# Mutations in a minibinder against a Paracoccaceae anti-sigma factor antagonist

The target is an anti-sigma factor antagonist from a Paracoccaceae bacterium, possibly a single domain of the full protein. Its site is a largely helical surface that mixes nonpolar side chains with serines and basic residues, and a 71-residue minibinder meets it with two helices. All structures and outcomes here are computational predictions, evaluated where the proteins meet, and none is measured.

Target sequence: MDINATKEGNILISKPLGRLDGTNSRDFEENLKSQLNDDIQNLIIDLEDLVYISSAGLRAILLLAKTLNSKGQKLVLCSLSDQIMEVFEISGFNKVISIHSDRASAISSMG

Starting binder sequence: SSEKSERKEEKKEMLKVLKKALKKLEAKADPLKPGDKSEDEKEAIEDIKDIIELIKEFIEDLEEMLKEMDD

In silico complex, binder last:
């Protein structure tokens, strides 16, 4: 899976392409963890180009959020399609992770 | 302090939402009717079961955190 991550100040912005499922979710999680440090403390996952998420993909995002939260850091999502939003809504995880309409709103939420 | 109380209340709210979602998803998975299901329906049911397990894990984690936050 192409992860497509960039840095803006202390924010890491990841834009996964295609599918986030059991074949790639561990690599996705580990890759993003490796890029977070004392200088890059916050994570935005931009889901604009994601067309499918499985339970394994959902777990990877939630474990990342848990890791950042334990350090007082923040993970937010943005640009979810209706299909992807439905997965978060039906699971209730849209109340656990902050979701923004677009990348600009997500960046603004981090100050 | 009020910050600790707010974080505790946030976790309680998350717990309520997750428990409600769990009941809804269990009700959808519970009528797993034998017979006439397509392969697409079987895959959807299995994914729901995996999401149910994920919700249960987070409920347990939240309950553990709340227990550790007792004043």
């Amino acid at each position: 899976m192409d992860i497509n991550a960039t840095k803006e100040g202390n924010i890491l912005i990841s834009k996964p392409l295609g599918r986030l499922d059991g074949t790639n979710s561990r690599d996705f999680e580990e890759n993003l963890k490796s890029q977070l440090n004392d200088d890059i403390q916050n994570l935005i996952i931009d889901l604009e180009d994601l067309v499918y998420i499985s339970s394994a993909g959902l777990r990877a995002i939630l474990l990342l959020a848990k890791t950042l939260n334990s350090k007082g850091q923040k993970l937010v999502l943005c640009s979810l399609s209706d299909q992807i939003m439905e997965v978060f809504e039906i699971s209730g995880f849209n109340k656990v992770i902050s979701i923004h309409s677009d990348r600009a709103s997500a960046i603004s939420s981090m100050g | 302090s009020s910050e600790k109380s707010e974080r505790k209340e946030e976790k309680k709210e998350m717990l309520k939402v997750l428990k409600k979602a769990l009941k809804k998803l269990e009700a959808k998975a519970d009528p797993l009717k034998p017979g006439d299901k397509s392969e697409d329906e079987k895959e959807a049911i299995e994914d729901i079961k995996d999401i149910i397990e994920l919700i249960k894990e987070f409920i347990e984690d939240l309950e553990e955190m709340l227990k550790e936050m007792d004043d």

The site includes target Ser55, Leu58, Arg59, Leu62 and Lys66 in one helical stretch, Val87, Ile90, Ser91, Phe93, Lys95 and Val96 in another region, and loop residues Tyr52 to Ser54 and Gly92. All mutations are in the binder. Each design is built on and compared with the working design, meaning the best so far, initially the starting binder.

## 1. L54A

Binder Leu54, in helix 2, packs against target Leu58, Arg59, Leu62 and Phe93. Shortening it to alanine is predicted to impair binding, and the mutation is dropped. The binder shifts, leaving Ala54 against target Arg59 and Leu63, while helix 1 loses contacts around target Ser91 to Phe93. A methyl group probably cannot fill the nonpolar space that leucine occupies.

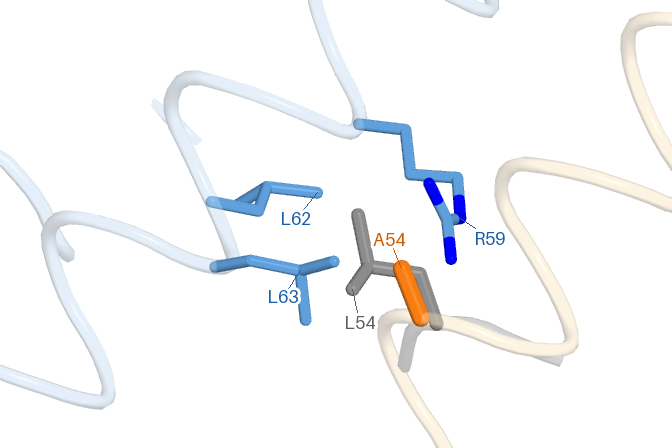
L54A near target Arg59, Leu62 and Leu63, with the old binder laid onto the new pose, the old side chain in gray, the new one in orange and target residues in blue. In every panel, a dashed line is a polar contact in that particular model; the text goes by what most predictions agree on, which may be fewer bonds.

## 2. I51L

Binder Ile51, in helix 2, rests on target Ser55. Its isomer leucine is predicted to improve binding, and I51L enters the working design. Leu51 contacts target Ser91 instead, and binder Asp50 loses its hydrogen bond to target Ser55. Leucine branches farther from the backbone and generally suits helices better, which may allow a more comfortable fit.

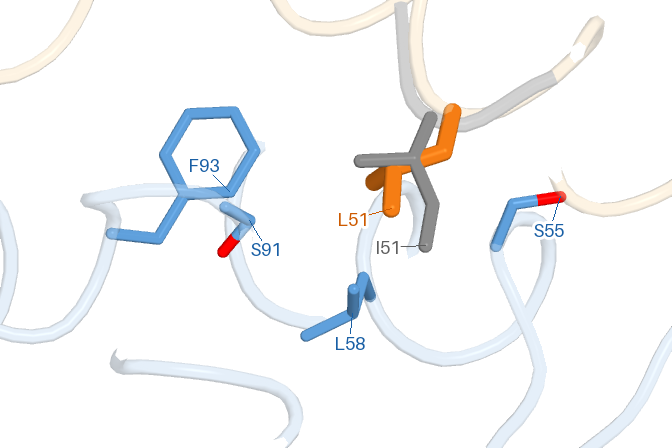
I51L with target Ser55, Leu58, Ser91 and Phe93.

## 3. L18F

In helix 1, binder Leu18 lies against target Gly92, Phe93 and Val96. Phenylalanine here is predicted to be damaging and is not kept. Phe18 reaches the same residues, but binder Met14 loses contact with target Val96. The rigid ring may crowd a surface that leucine already covers.

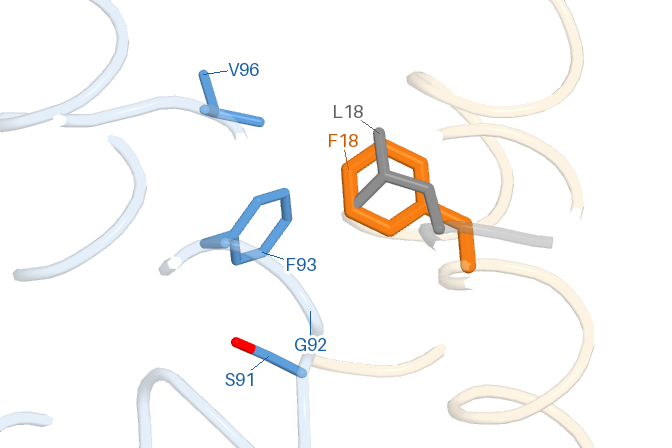
L18F with target Ser91, Gly92, Phe93 and Val96.

## 4. A21Q

Binder Ala21, also in helix 1, sits against target Ser91. Glutamine is predicted to impair binding severely, so alanine stays. Gln21 contacts target Gly92 in a shifted pose, where binder Val17 and Leu18 lose that glycine and Met14 loses target Val96. The helix probably passes too close to the target here to accommodate a long side chain.

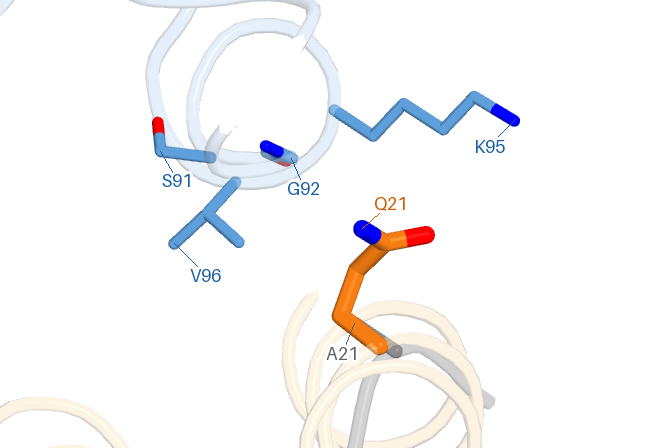
A21Q near target Ser91, Gly92, Lys95 and Val96, with the old binder laid onto the new pose.

## 5. L54I

This mutation moves the branch point of binder Leu54, which contacts target Leu58, Arg59, Leu62 and Phe93. It is predicted to be highly damaging, and leucine is retained. The pose changes: Ile54 meets target Arg59, Leu62 and Leu63 but no longer Leu58 or Phe93, and binder Leu18 and Ala21 lose contacts. Together with L54A, this suggests that the position needs leucine's shape as well as its nonpolar bulk.

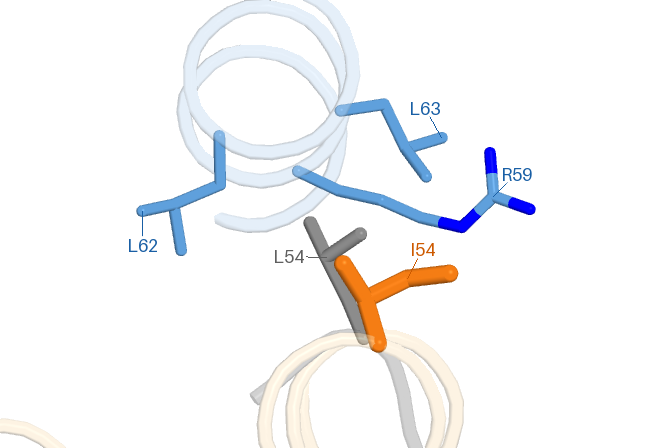
L54I near target Arg59, Leu62 and Leu63, with the old binder laid onto the new pose.

## 6. A29L

Binder Ala29, in helix 1, has no persistent contact with the target. Leucine is predicted to be tolerated without benefit, and the working design is unchanged. Leu29 also stays clear of the target, so the added nonpolar surface presumably has nothing to contribute.

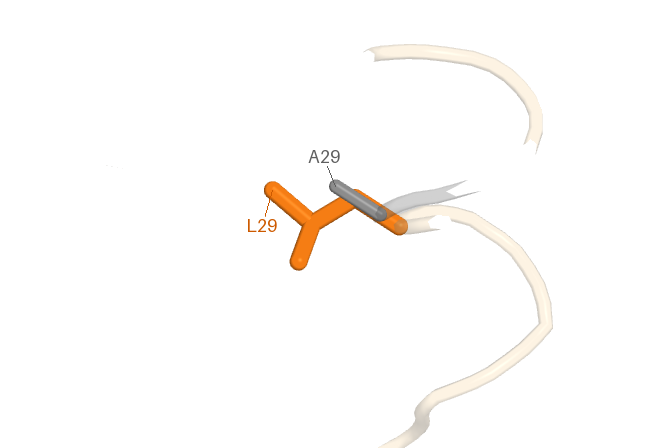
A29L, with no target residue near enough to be drawn.

## 7. D47E

Binder Asp47, in helix 2, touches target Ser54 and Ser55 and hydrogen-bonds to both the side chain and backbone of Ser55. Lengthening it to glutamate is predicted to be neutral, and aspartate remains. Glu47 keeps the Ser54 contact and the backbone bond but loses the side-chain bond, which therefore seems dispensable.

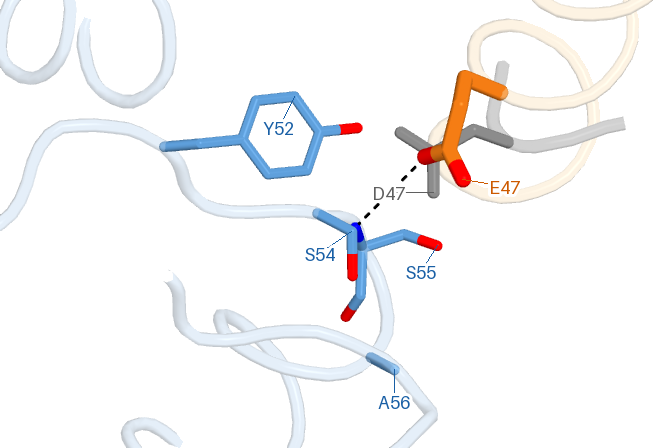
D47E with target Tyr52, Ser54, Ser55 and Ala56.

## 8. D50Q+L54Q+I55S

In helix 2, binder Asp50 grazes target Ser55, Leu54 packs on target Leu58, Arg59, Leu62 and Phe93, and Ile55 contacts target Ser91 and Phe93. The combined replacement is predicted to impair binding greatly and is discarded. No reliable pose emerges, so new contacts cannot be assigned. Placing polar groups against a nonpolar patch is a plausible cause, although the mutations' effects cannot be separated.

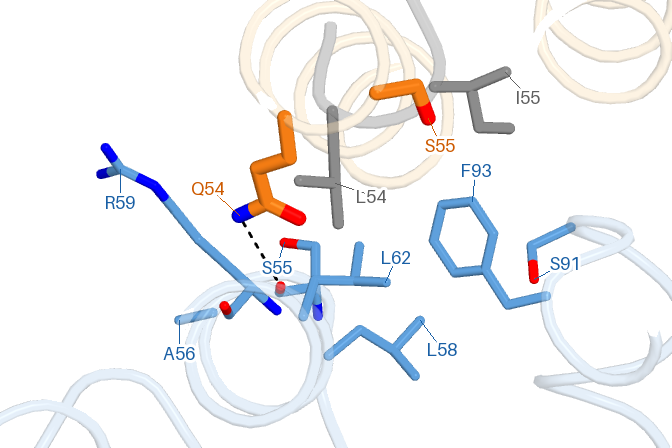
L54Q and I55S with target Ser55, Leu58, Arg59, Leu62, Ser91 and Phe93.

## 9. F58Y

Binder Phe58, in helix 2, packs against target Leu62 and Phe93. Adding a hydroxyl group is predicted to leave binding about the same, and phenylalanine stays. Tyr58 holds on to target Phe93 and exchanges Leu62 for Val96. Either aromatic ring appears able to cover this part of the nonpolar surface.

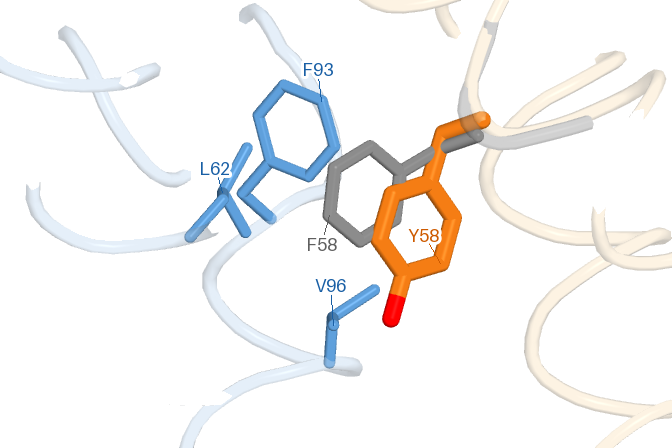
F58Y with target Leu62, Phe93 and Val96.

## 10. L18M+D47N+D50S

Binder Leu18 contacts target Gly92, Phe93 and Val96, Asp47 hydrogen-bonds to target Ser55, and Asp50 brushes that same serine. Together the mutations are predicted to be strongly damaging, and none is kept. Met18 retains only target Phe93, Asn47 merely skims target Tyr52 to Ser55, and Ser50 stays marginal. Binder Met14 also loses target Val96. Both helices seem to loosen, but no single mutation can be blamed.

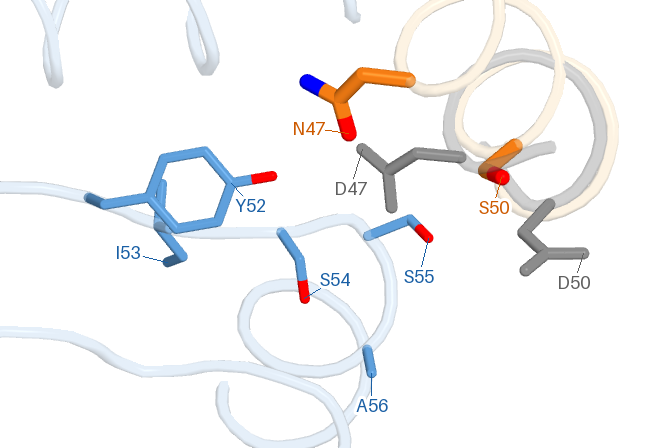
D47N and D50S with target Tyr52, Ile53, Ser54, Ser55 and Ala56.

## 11. D50T

Here binder Asp50, in only faint contact with target Ser55, is replaced on its own. Threonine is predicted to impair binding sharply, so aspartate is retained. Thr50 makes no lasting target contact, and the contacts do not explain so large an effect. Loss of negative charge near target Arg59 or threonine's poor fit in helices might contribute.

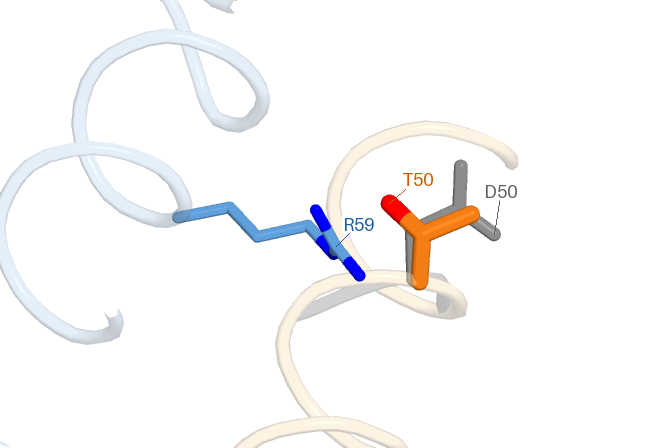
D50T near target Arg59, with the old binder laid onto the new pose.

## 12. M14F

Binder Met14, in helix 1, leans on target Val96. Phenylalanine is predicted to be very damaging and is not adopted. The variant has no dependable pose, so the cause is uncertain. A bulky ring may be unable to settle where a flexible, unbranched chain fits.

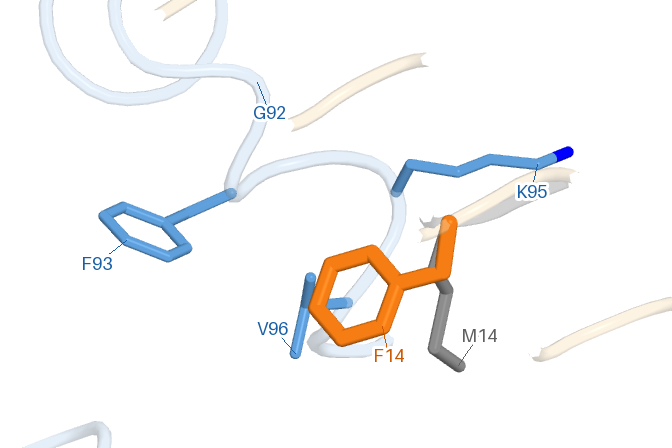
M14F near target Gly92, Phe93, Lys95 and Val96, with the variant laid onto the earlier design's pose.

## 13. V17A+D47H+D71Q

Binder Val17, in helix 1, contacts target Gly92 and Lys95. Binder Asp47 touches target Ser54 and hydrogen-bonds to Ser55, while the terminal Asp71 has no steady contact. The combination is predicted to be advantageous and becomes the working design.

Ala17 keeps target Lys95, His47 keeps target Ser54 without the Ser55 bonds, and Gln71 remains away from the interface. Binder Leu51 moves from target Ser91 to Ser55 and Ile90, and binder Leu54 gains target Ser55. Helix 2 may be seating better, though the gain cannot be assigned to any one mutation.

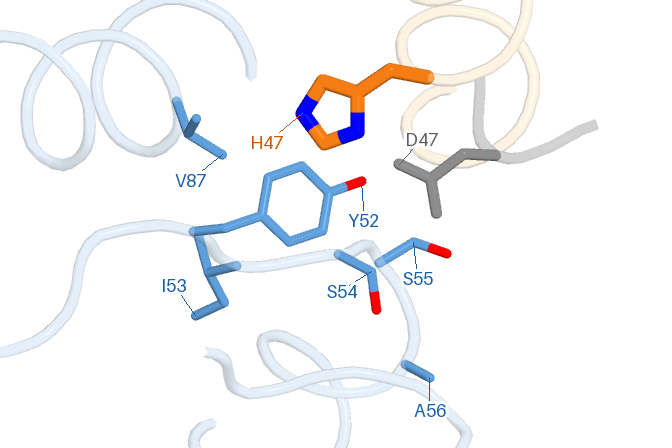
D47H with target Tyr52, Ile53, Ser54, Ser55, Ala56 and Val87.

## 14. A17K

Binder Ala17 now rests against target Lys95. Lysine in its place is predicted to impair binding substantially, and alanine is kept. Lys17 contacts target Lys95 and Val96, but the binder shifts, with Met14 losing target Val96 and Leu18 losing target Gly92 and Phe93. New hydrogen bonds to target Asn69 and Glu89 evidently do not compensate. Length and a positive charge beside Lys95 may both displace helix 1.

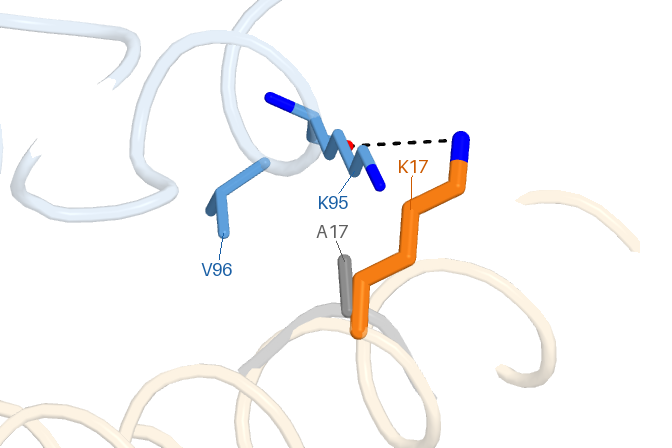
A17K near target Lys95 and Val96, with the old binder laid onto the new pose.

## 15. A21S

This mutation adds a hydroxyl group to binder Ala21, which contacts target Ser91. It is predicted to be tolerated, with no clear gain, and is not carried forward. Ser21 keeps the contact and hydrogen-bonds to the backbone of target Ser91 and Gly92. Unlike glutamine, serine seems small enough to fit, but its bonds may only repay the cost of removing water.

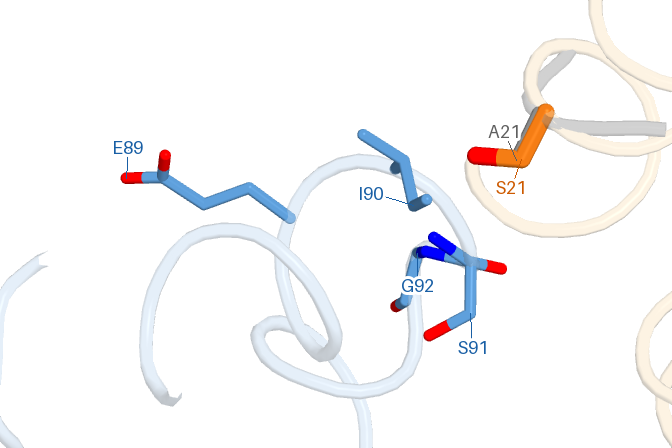
A21S with target Glu89, Ile90, Ser91 and Gly92.

## 16. E57D

Binder Glu57, in helix 2, forms a salt bridge with target Arg59. The shorter aspartate is predicted to make little difference to binding, and glutamate stays. Asp57 preserves the bridge, probably because the long arginine side chain can adjust to either acid.

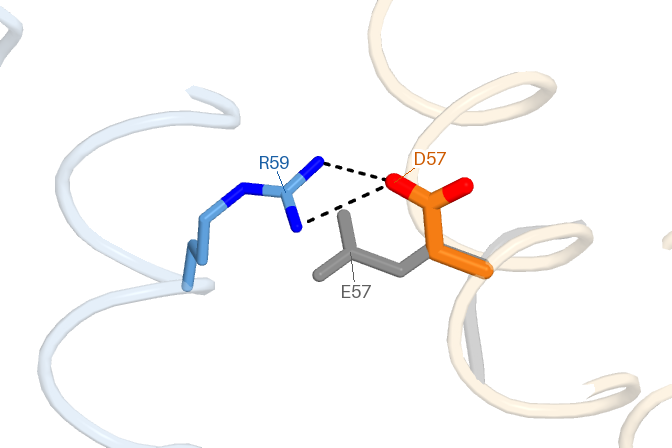
E57D with target Arg59.

## 17. H47Y

Binder His47 lies against target Ser54. Tyrosine is predicted to improve binding and joins the working design. Tyr47 packs on target Tyr52 and Val87 and hydrogen-bonds to the backbone of target Ile53. Binder Leu51 loses target Ser55, and Leu54 loses target Leu62. The gain likely arises because tyrosine reaches nonpolar surface that the acids and histidine leave uncovered, while still supplying a polar group for the loop backbone.

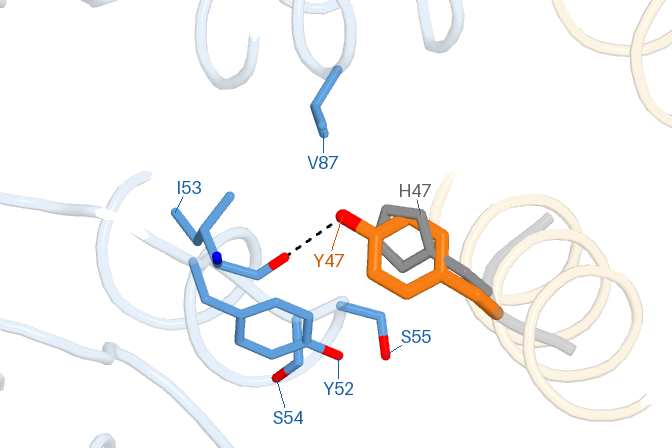
H47Y with target Tyr52, Ile53, Ser54, Ser55 and Val87.

## 18. M14Q

Binder Met14, in contact with target Val96, becomes a polar residue of similar length. The mutation is predicted to be neutral, so methionine remains. Gln14 still touches target Val96, and binder Leu54 regains target Leu62. Set beside M14F, this suggests that a slim, flexible shape matters more here than hydrophobicity.

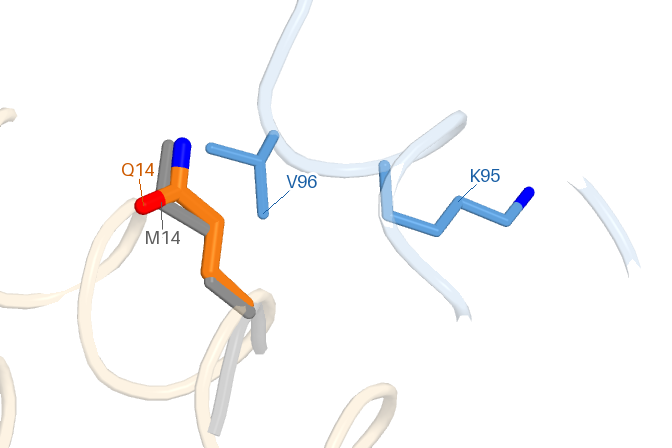
M14Q with target Lys95 and Val96.

## 19. M65E

Binder Met65, in helix 2, packs against target Lys66. Glutamate is predicted to be tolerated without improving binding, and it is not adopted. Glu65 forms a salt bridge with the lysine. That residue already pairs with binder Asp61, so another acid may add little in exchange for the lost packing.

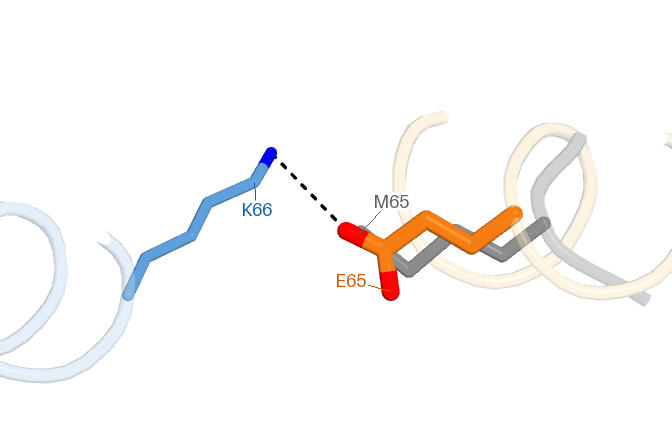
M65E with target Lys66.

## The best design and what the target favors

The best design overall is design 17, which differs from the start by V17A+D47Y+I51L+D71Q. It is predicted to bind far better than the starting binder, and its interface is modelled with confidence.

Final binder sequence: SSEKSERKEEKKEMLKALKKALKKLEAKADPLKPGDKSEDEKEAIEYIKDLIELIKEFIEDLEEMLKEMDQ

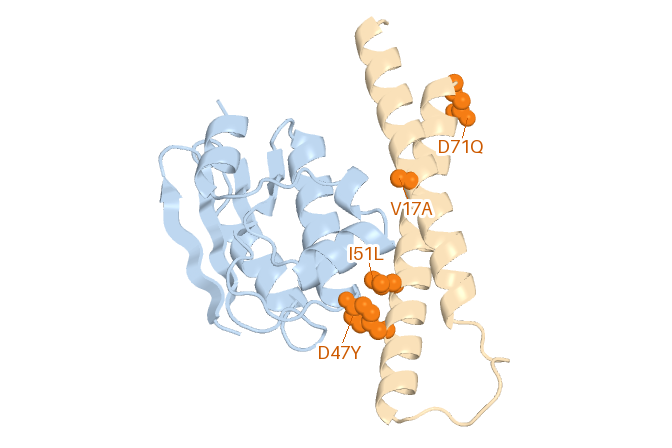
The whole final complex, with the target in pale blue, the binder in pale orange and side chains that differ from the start as orange spheres.

The predictions favor a nonpolar center on binder helix 2. Position 54 prefers leucine against target Leu58, Arg59 and Phe93, and position 51 favors leucine over isoleucine, finishing against target Ile90. Binder Ile55 and an aromatic ring at 58 also cover target Phe93. At position 47, tyrosine is favored, combining packing on target Tyr52 and Val87 with a bond to the Ile53 backbone.

Along binder helix 1, the predictions favor a close fit against target Ile90 to Val96: leucine at 18, alanine or serine at 21, a small residue such as alanine at 17, and methionine or glutamine at 14. Binder Leu25 contacts target Ile90 but is untested. Acids at binder positions 57 and 61 pair with target Arg59 and Lys66, although a further acid at 65 brings no predicted gain.

The predictions argue against phenylalanine at binder positions 14 and 18, lysine at 17, glutamine at 21, and alanine or isoleucine at 54. They also disfavor the combination that makes 54 and 55 polar. Binder Asp50 is best left in place despite its slight contact, since every design that replaces it is predicted to bind much more weakly.